Scientist: What surface does this antibody Fv cover on its target, bacterial 50S ribosomal protein L25?

Colleague: A helix and neighboring strands and loops, where hydrophobic side chains lie among basic ones. Every structure here is computed, and every effect comes from a model's assessment of the interface, not from measurement.

Scientist: Here are the sequences, numbered sequentially along each chain.

Target: MSENLVTIEAVVREQTGKEYARKLRKAGKIPANLMEKGKATSLELDPKWLGKAYKEGKKFNLTLNGETKLVVIKEVHLDAIKRMPLHVDLMYA

Starting design: VH: EVQLLESGGGLVQPGGSLRLSCAASGFTFSDYDMSWVRQAPGKGLEWVSAIDGGDGSTYYADSVKGRFTISRDNSKNTLYLQMNSLRDEDTAVYYCAKIHQYFFSVYFGDWGQGTLVTVSS VL: DIQMTQSPSSLSASVGDRVTITCQASQDIAWFVNWYQQRPGKAPKLLIFEADSLQTGVPSRFSGSGSGTDFTFTISSLQPEDIATYYCQQYEKSPDTFGQGTKLEIK

A model of the two together, with the target as the first chain:
Amino acid sequence: MSENLVTIEAVVREQTGKEYARKLRKAGKIPANLMEKGKATSLELDPKWLGKAYKEGKKFNLTLNGETKLVVIKEVHLDAIKRMPLHVDLMYA
Amino acid sequence: EVQLLESGGGLVQPGGSLRLSCAASGFTFSDYDMSWVRQAPGKGLEWVSAIDGGDGSTYYADSVKGRFTISRDNSKNTLYLQMNSLRDEDTAVYYCAKIHQYFFSVYFGDWGQGTLVTVSS
Amino acid sequence: DIQMTQSPSSLSASVGDRVTITCQASQDIAWFVNWYQQRPGKAPKLLIFEADSLQTGVPSRFSGSGSGTDFTFTISSLQPEDIATYYCQQYEKSPDTFGQGTKLEIK
Repeated sequence: MSENLVTIEAVVREQTGKEYARKLRKAGKIPANLMEKGKATSLELDPKWLGKAYKEGKKFNLTLNGETKLVVIKEVHLDAIKRMPLHVDLMYA
Repeated sequence: EVQLLESGGGLVQPGGSLRLSCAASGFTFSDYDMSWVRQAPGKGLEWVSAIDGGDGSTYYADSVKGRFTISRDNSKNTLYLQMNSLRDEDTAVYYCAKIHQYFFSVYFGDWGQGTLVTVSS
Repeated sequence: DIQMTQSPSSLSASVGDRVTITCQASQDIAWFVNWYQQRPGKAPKLLIFEADSLQTGVPSRFSGSGSGTDFTFTISSLQPEDIATYYCQQYEKSPDTFGQGTKLEIK
């Protein structure tokens, strides 16, 4: 684990779909996907520090279910006019 | 090769109207947000308006709200700017620009050559 | 709106010189700065994005640095074709705003 990287906590999201994603964004969160060993886990996380993580090497420490592991930002879906992140794809490093 | 070609500029009296067009080629037009950026003679750059490629949402600088309307026709690969109630301060070269996105980065990555709008009595 | 203040407003330099242009934002904009080149009579062209990332096809003599409110654009060895006006642009918060420009001339 890299002690100098951003740490972001995430929660597994049970609900998915367009309407739920809008509710998340109103609450200051965004949906995310985490690819691990042939499966994708649907998460939600606060995007506040994602920009910093991206600029510092596209990596951060993801905390999920009390465990912290290094992840890589693989893709960002951004509202390019409003400058708002809408969704992020992650993968274990 | 991305190409953007503006047209429709010219001389117009204050209070008049003009419609600018920007013909786009070399990319999938409907996939990209587009913008108008202007430059008054001898002055710097000023963002004017943008339109979302997906949902068609429109955005305007305060200086042009209520007077200018951005639109697009994806079937013709063409961006438009309808300019009404023109004022002397709207005199500028108007550039069509393609908005590029890379992760958190947003920039005007492709520009047309511009079309001159002159508002004068 | 976020104001971007460039310095100097104009400068002259010789071929081979190192040229530095600065841009100051009216508030913290992290690294959300682009730099554009506009040659006389031409449309602007993106050179630098994310404060310090070089656009594809742009010569390596161009570079950028900075974060927060203070940003620097550098040409390491000035060439004749670099005659242009250079603009910084913030994209942290809508509306996008540009510096007033720096006109660069060759002695």

The first mutant is heavy F104L. That phenylalanine rests against target L50, G51, Y54, V76 and P85. Does it gain or lose affinity?

Colleague: It is predicted to lose a great deal, with no reliable pose. The smaller leucine may underfill this hollow between helix and strands.

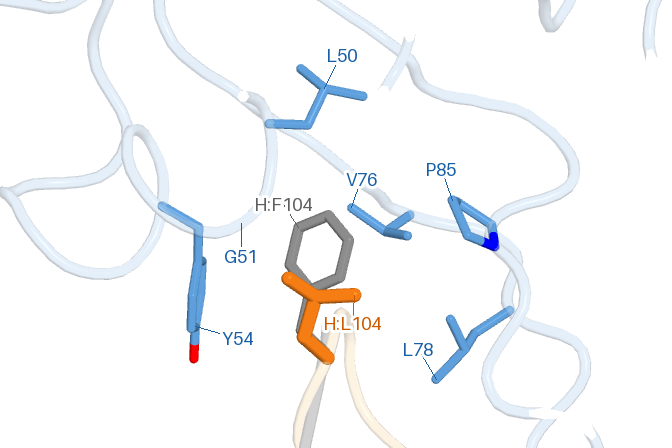
Heavy F104L laid onto the earlier pose near target L50, Y54 and V76, with the old side chain gray, the new orange and target residues blue. These views use one predicted model apiece and draw its polar contacts as dashes; the text follows the consensus of the predictions, so the two can differ.

Scientist: Next come heavy Y59R and Y102V with light Y91W. Heavy Y59 contacts target I81 and K82, heavy Y102 hydrogen-bonds to K58, and light Y91's backbone bonds to R83. How does this rank?

Colleague: Far below the starting design in predicted binding, without a dependable pose. Arginine might repel target K82, and valine cannot make tyrosine's hydrogen bond, but the effects aren't separable.

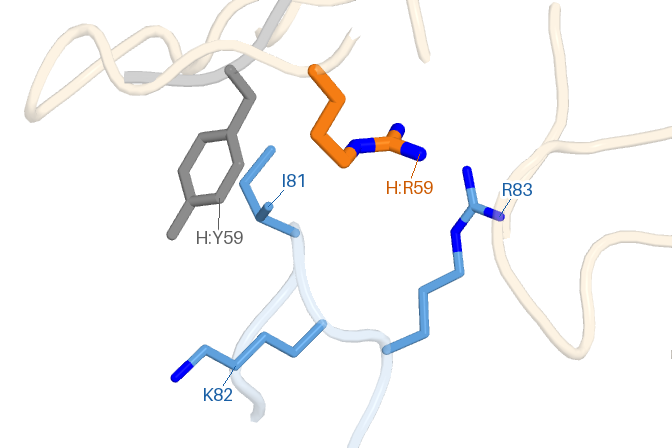
Heavy Y59R beside target I81, K82 and R83.

Scientist: Light S94, in CDR-L3, only grazes target I81. Does the binder attach better after S94P?

Colleague: Yes, the model says it does, making this the best design so far. Proline nestles against target K82 and R83. Its ring probably supplies nonpolar surface for their long side chains and steadies the binder's loop.

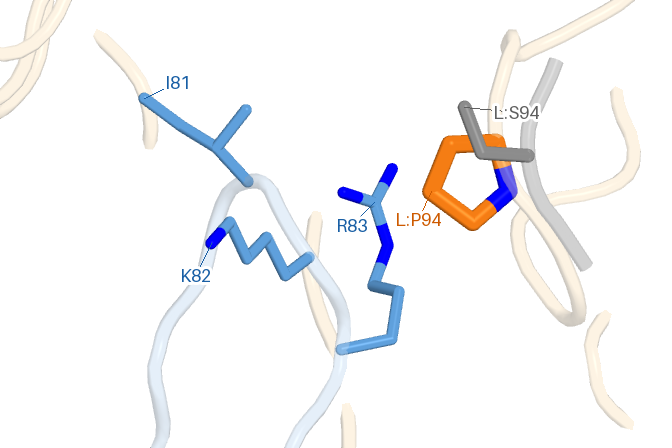
Light S94P beside target I81, K82 and R83.

Scientist: On that design, take heavy I51P and F104L with light E50R. Heavy I51 brushes target I81, heavy F104 occupies its hollow, and light E50 hydrogen-bonds to Y54 and K55. Up, down or flat?

Colleague: Predicted binding is far down, and the pose is uncertain. Arginine near target K55 could be repelled, and proline could distort the binder's strand.

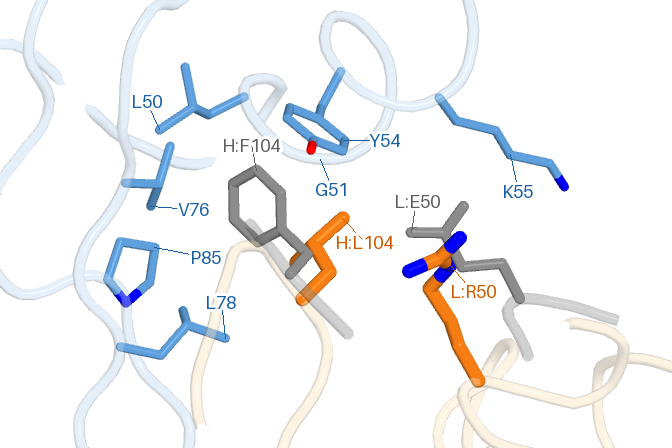
Heavy F104L and light E50R near target Y54, K55 and V76.

Scientist: Do heavy D33N, A50G and Y102F improve affinity? The first two positions lie against target I81, and Y102 now just skims Y54 and K58.

Colleague: No, expected affinity drops sharply, with no trustworthy pose. The swaps look mild, though glycine removes a methyl group beside target I81. The cause is unresolved.

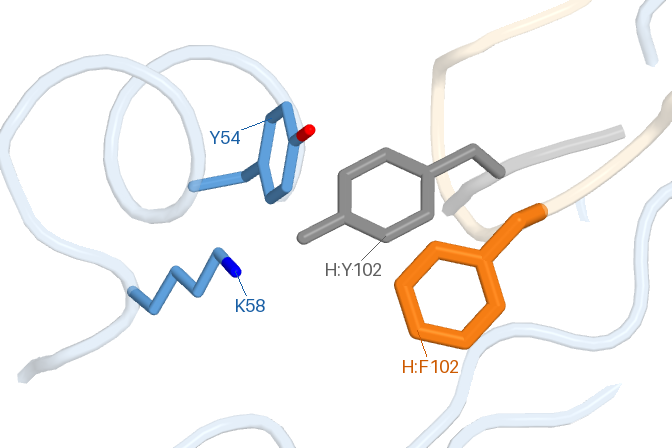
Heavy Y102F laid onto the earlier pose near target Y54 and K58.

Scientist: What about heavy F103W and F104N with light Y91D? Heavy F103 covers target Y54, K58 and I73 through V76, heavy F104 sits in the hollow, and light Y91's backbone holds R83. Gain or loss?

Colleague: A large predicted loss, with no clear placement. Polar asparagine is plausibly a poor match for the hydrophobic hollow, although the other swaps may contribute.

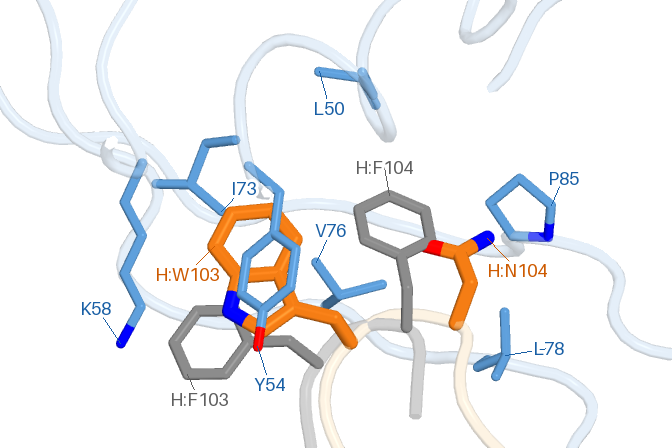
Heavy F103W and F104N laid onto the earlier pose near target Y54, K58 and V76.

Scientist: Where do heavy Y59Q, Q101Y and F104M rank? Y59 meets target I81 and K82, Q101 touches L78 and hydrogen-bonds to V76's backbone, and F104 lies against the helix and V76.

Colleague: Far below the best design so far in the prediction, again without a settled pose. Losing two rings and glutamine's amide may disturb too much at once.

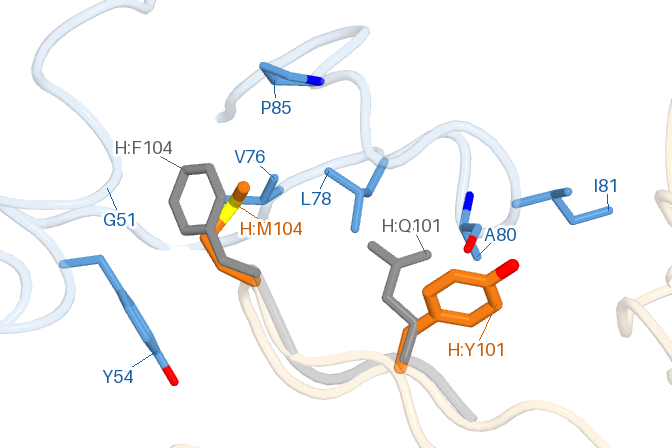
Heavy F104M and Q101Y laid onto the earlier pose near target Y54, V76 and L78.

Scientist: Is attachment better with heavy Q101P, light W31Y and light P94T? The glutamine bonds to target V76, the tryptophan lies on G51 and K55, and the proline on K82 and R83.

Colleague: No, it is predicted to be much weaker, and the pose shifts. Light Y31 hydrogen-bonds to the target backbone at K48, G51 and K52, and heavy P101 meets R83. But light T94 has no lasting contact, and heavy D33 and A50 leave target I81. The new bonds apparently don't compensate.

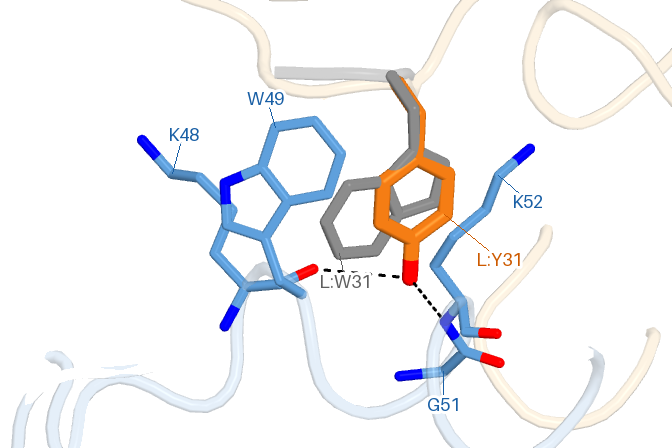
Light W31Y near target K48, W49, G51 and K52, with the old binder laid onto the new pose.

Scientist: Now heavy Q101Y and V106W with light W31E. Heavy Q101 contacts target V76 and L78, heavy V106 contacts A80 and R83, and light W31 the helix. Which way does binding go?

Colleague: Steeply down in the model, in a different pose. Light E31 forms salt bridges with target K52 and K55 but nears acidic E56. Heavy Y101 moves to target M84, while heavy W106 finds no stable partner. Perhaps the bulkier rings don't fit the original arrangement.

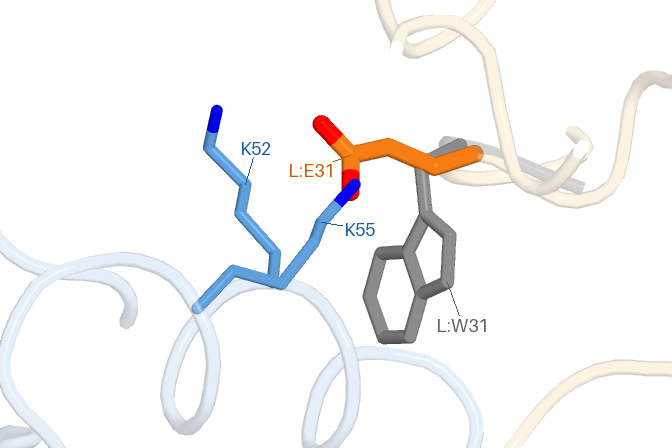
Light W31E near target K52 and K55, with the old binder laid onto the new pose.

Scientist: Does heavy Q101F with light D52Y and P94V raise affinity? The old residues bond to target V76, form a salt bridge with K55, and lean on K82 and R83, respectively.

Colleague: No, computed affinity falls a long way, leaving no credible pose. Giving up both the hydrogen bond and the salt bridge may be costly.

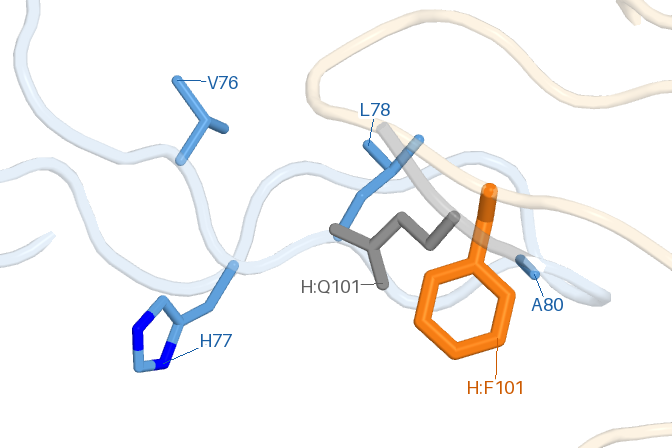
Heavy Q101F beside target V76, H77, L78 and A80.

Scientist: Consider heavy F104L alone, now with light P94 present. The ring touches target L50, G51, Y54 and V76. Does affinity rise or fall?

Colleague: It is predicted to fall greatly. Leucine keeps target L50 and V76 but loses G51 and Y54, and heavy Q101's bond to V76 disappears. Light W31 picks up target K52. In this setting, leucine seems to fill the hollow less well.

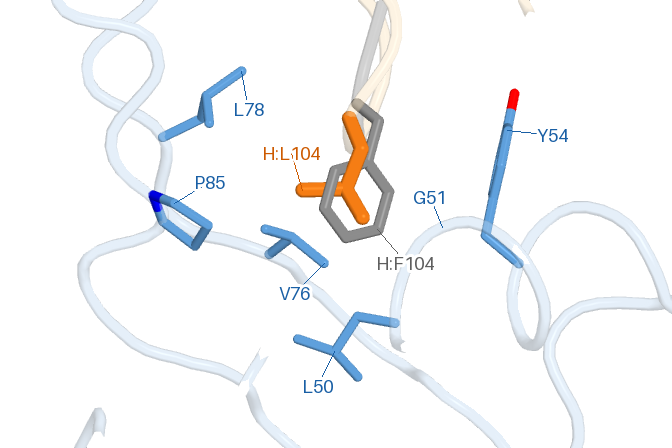
Heavy F104L among target L50, G51, Y54 and V76.

Scientist: How would you rank heavy V106L and G109D with light W31Y? Heavy V106 meets target A80 and R83, heavy G109 has no regular contact, and light W31 meets G51 and K55.

Colleague: Far below the best design so far, by prediction. The pose changes, with light Y31 bonding to target K48's backbone and touching W49 and K52. Neither heavy swap holds a contact. Every mutant replacing light W31 moves, suggesting it helps position the binder, though it is never swapped alone.

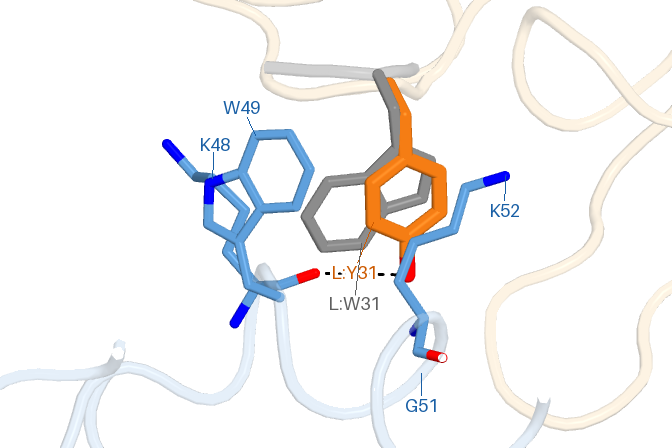
Light W31Y near target K48, W49 and K52, with the old binder laid onto the new pose.

Scientist: Combine heavy F104L with light F32Y and S53K. Heavy F104 is in the hollow, and neither light residue consistently touches the target. Does this attach better?

Colleague: Yes, predicted attachment improves, and all three swaps carry forward. Heavy L104 contacts target L50, Y54 and V76. Light Y32 grazes target G51, and light W31 gains a hydrogen bond to G51's backbone. Since F104L alone does badly, one or both light swaps make the difference, perhaps by reseating the helix. Light K53 sits near the like charge of target K55, so its contacts explain no benefit.

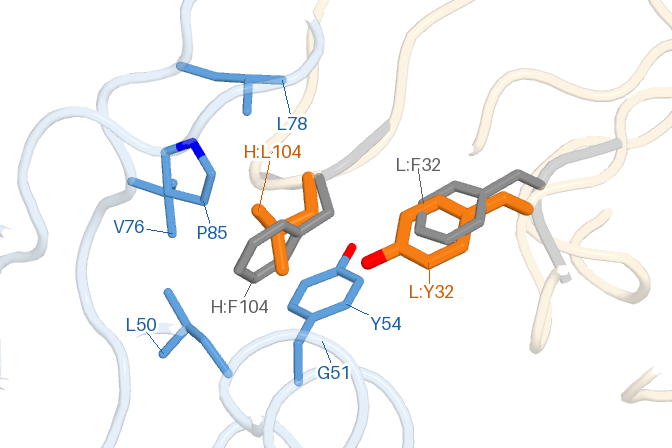
Heavy F104L and light F32Y near target L50, G51, Y54 and V76.

Scientist: From there, take heavy I51W, D52N and F103D. I51 skims target I81, D52 lies near acidic D79, and F103 spreads across Y54, K58, I73, K74 and V76. Up, down or flat?

Colleague: Up in the prediction, giving a new best design so far. Heavy D103 still touches target Y54 and V76, and adds a salt bridge with K58 and a hydrogen bond to V76's backbone. Heavy N52 removes a likely repulsion from target D79, heavy W51 only brushes I81, and heavy L104 loses L50. Better charge matching is a plausible reason, but no swap is isolated.

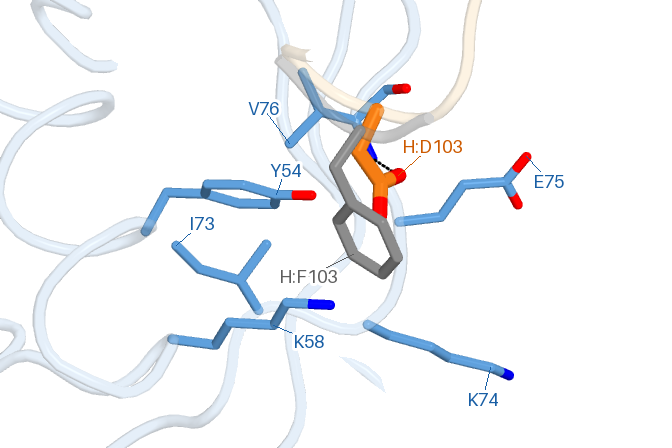
Heavy F103D beside target Y54, K58 and V76.

Scientist: Heavy L104 now rests on target Y54 and V76. Is L104D a gain-of-affinity swap?

Colleague: No, it greatly reduces predicted affinity, and no reliable pose emerges. Burying a charge in this hydrophobic hollow is probably expensive.

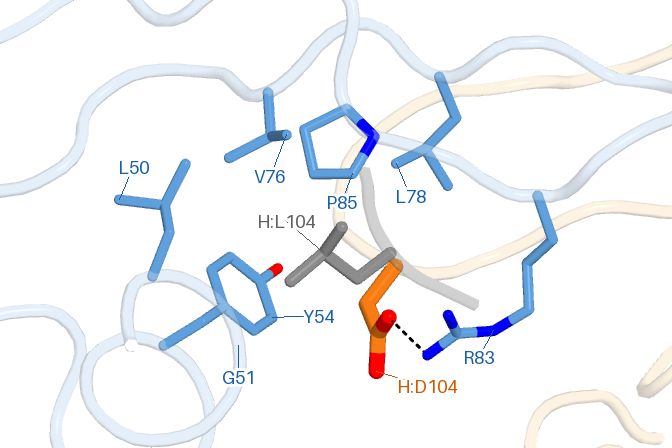
Heavy L104D near target L50, Y54 and V76.

Scientist: Light D96 forms a salt bridge with target R83. Does D96Y gain or lose?

Colleague: It loses badly in the model, with the pose in doubt. Tyrosine is bulkier and cannot balance arginine's charge, which suggests the bridge is an anchor.

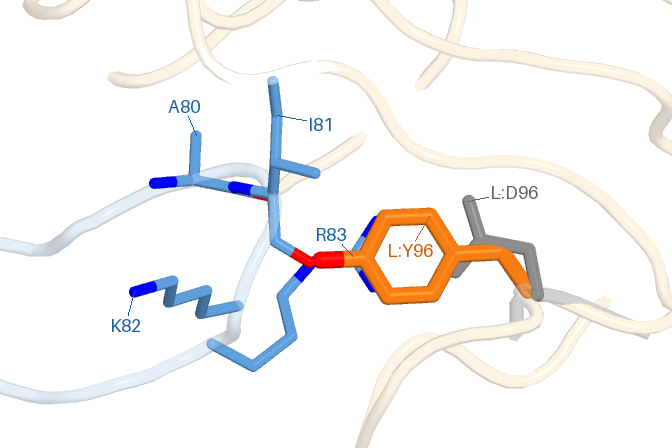
Light D96Y laid onto the earlier pose near target K82 and R83.

Scientist: Light P94 lies against target K82 and R83. Where does P94S rank?

Colleague: Far below the best design so far in predicted binding, with no convincing pose. This mirrors the gain from S94P and supports a role for proline's packing or rigidity.

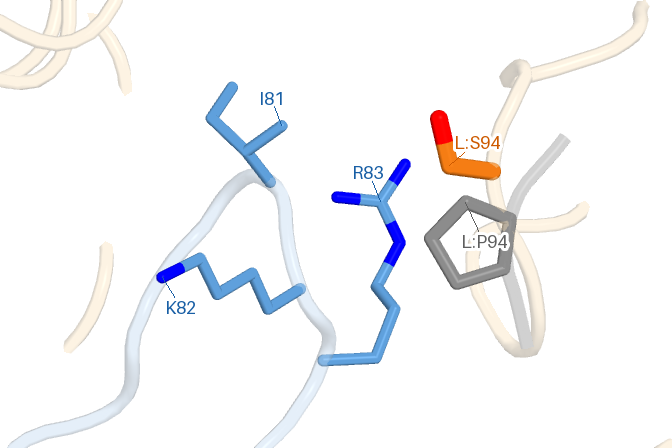
Light P94S beside target I81, K82 and R83.

Scientist: Which design is best overall?

Colleague: The one carrying heavy I51W, D52N, F103D and F104L with light F32Y, S53K and S94P. It is predicted to bind far better than the start, with a confidently modelled interface.

Final design: VH: EVQLLESGGGLVQPGGSLRLSCAASGFTFSDYDMSWVRQAPGKGLEWVSAWNGGDGSTYYADSVKGRFTISRDNSKNTLYLQMNSLRDEDTAVYYCAKIHQYDLSVYFGDWGQGTLVTVSS VL: DIQMTQSPSSLSASVGDRVTITCQASQDIAWYVNWYQQRPGKAPKLLIFEADKLQTGVPSRFSGSGSGTDFTFTISSLQPEDIATYYCQQYEKPPDTFGQGTKLEIK

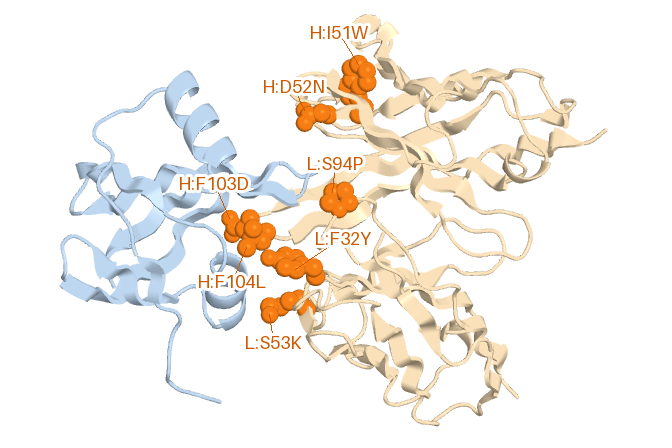
The whole final complex, with the target pale blue, the binder pale orange and side chains that differ from the start as orange spheres.

Scientist: So what does this target want from a binder?

Colleague: The predictions favor proline at light 94 against target K82 and R83, aspartate at light 96 paired with R83, and a hydrophobic residue at heavy 104 against Y54 and V76. Leucine serves there only with the accompanying light swaps.

With less direct support, they favor aspartate at heavy 103 facing target K58, and neutral asparagine at heavy 52 near D79. They also favor keeping light W31, E50 and D52 on the target helix, heavy D33, A50 and Y59 around target I81, and heavy Q101 and V106 beside target A80.

They argue against burying a charge at heavy 104, removing target R83's acidic partner, or returning light 94 to serine. New hydrogen bonds and salt bridges appear to be a poor trade when they come with a displaced pose.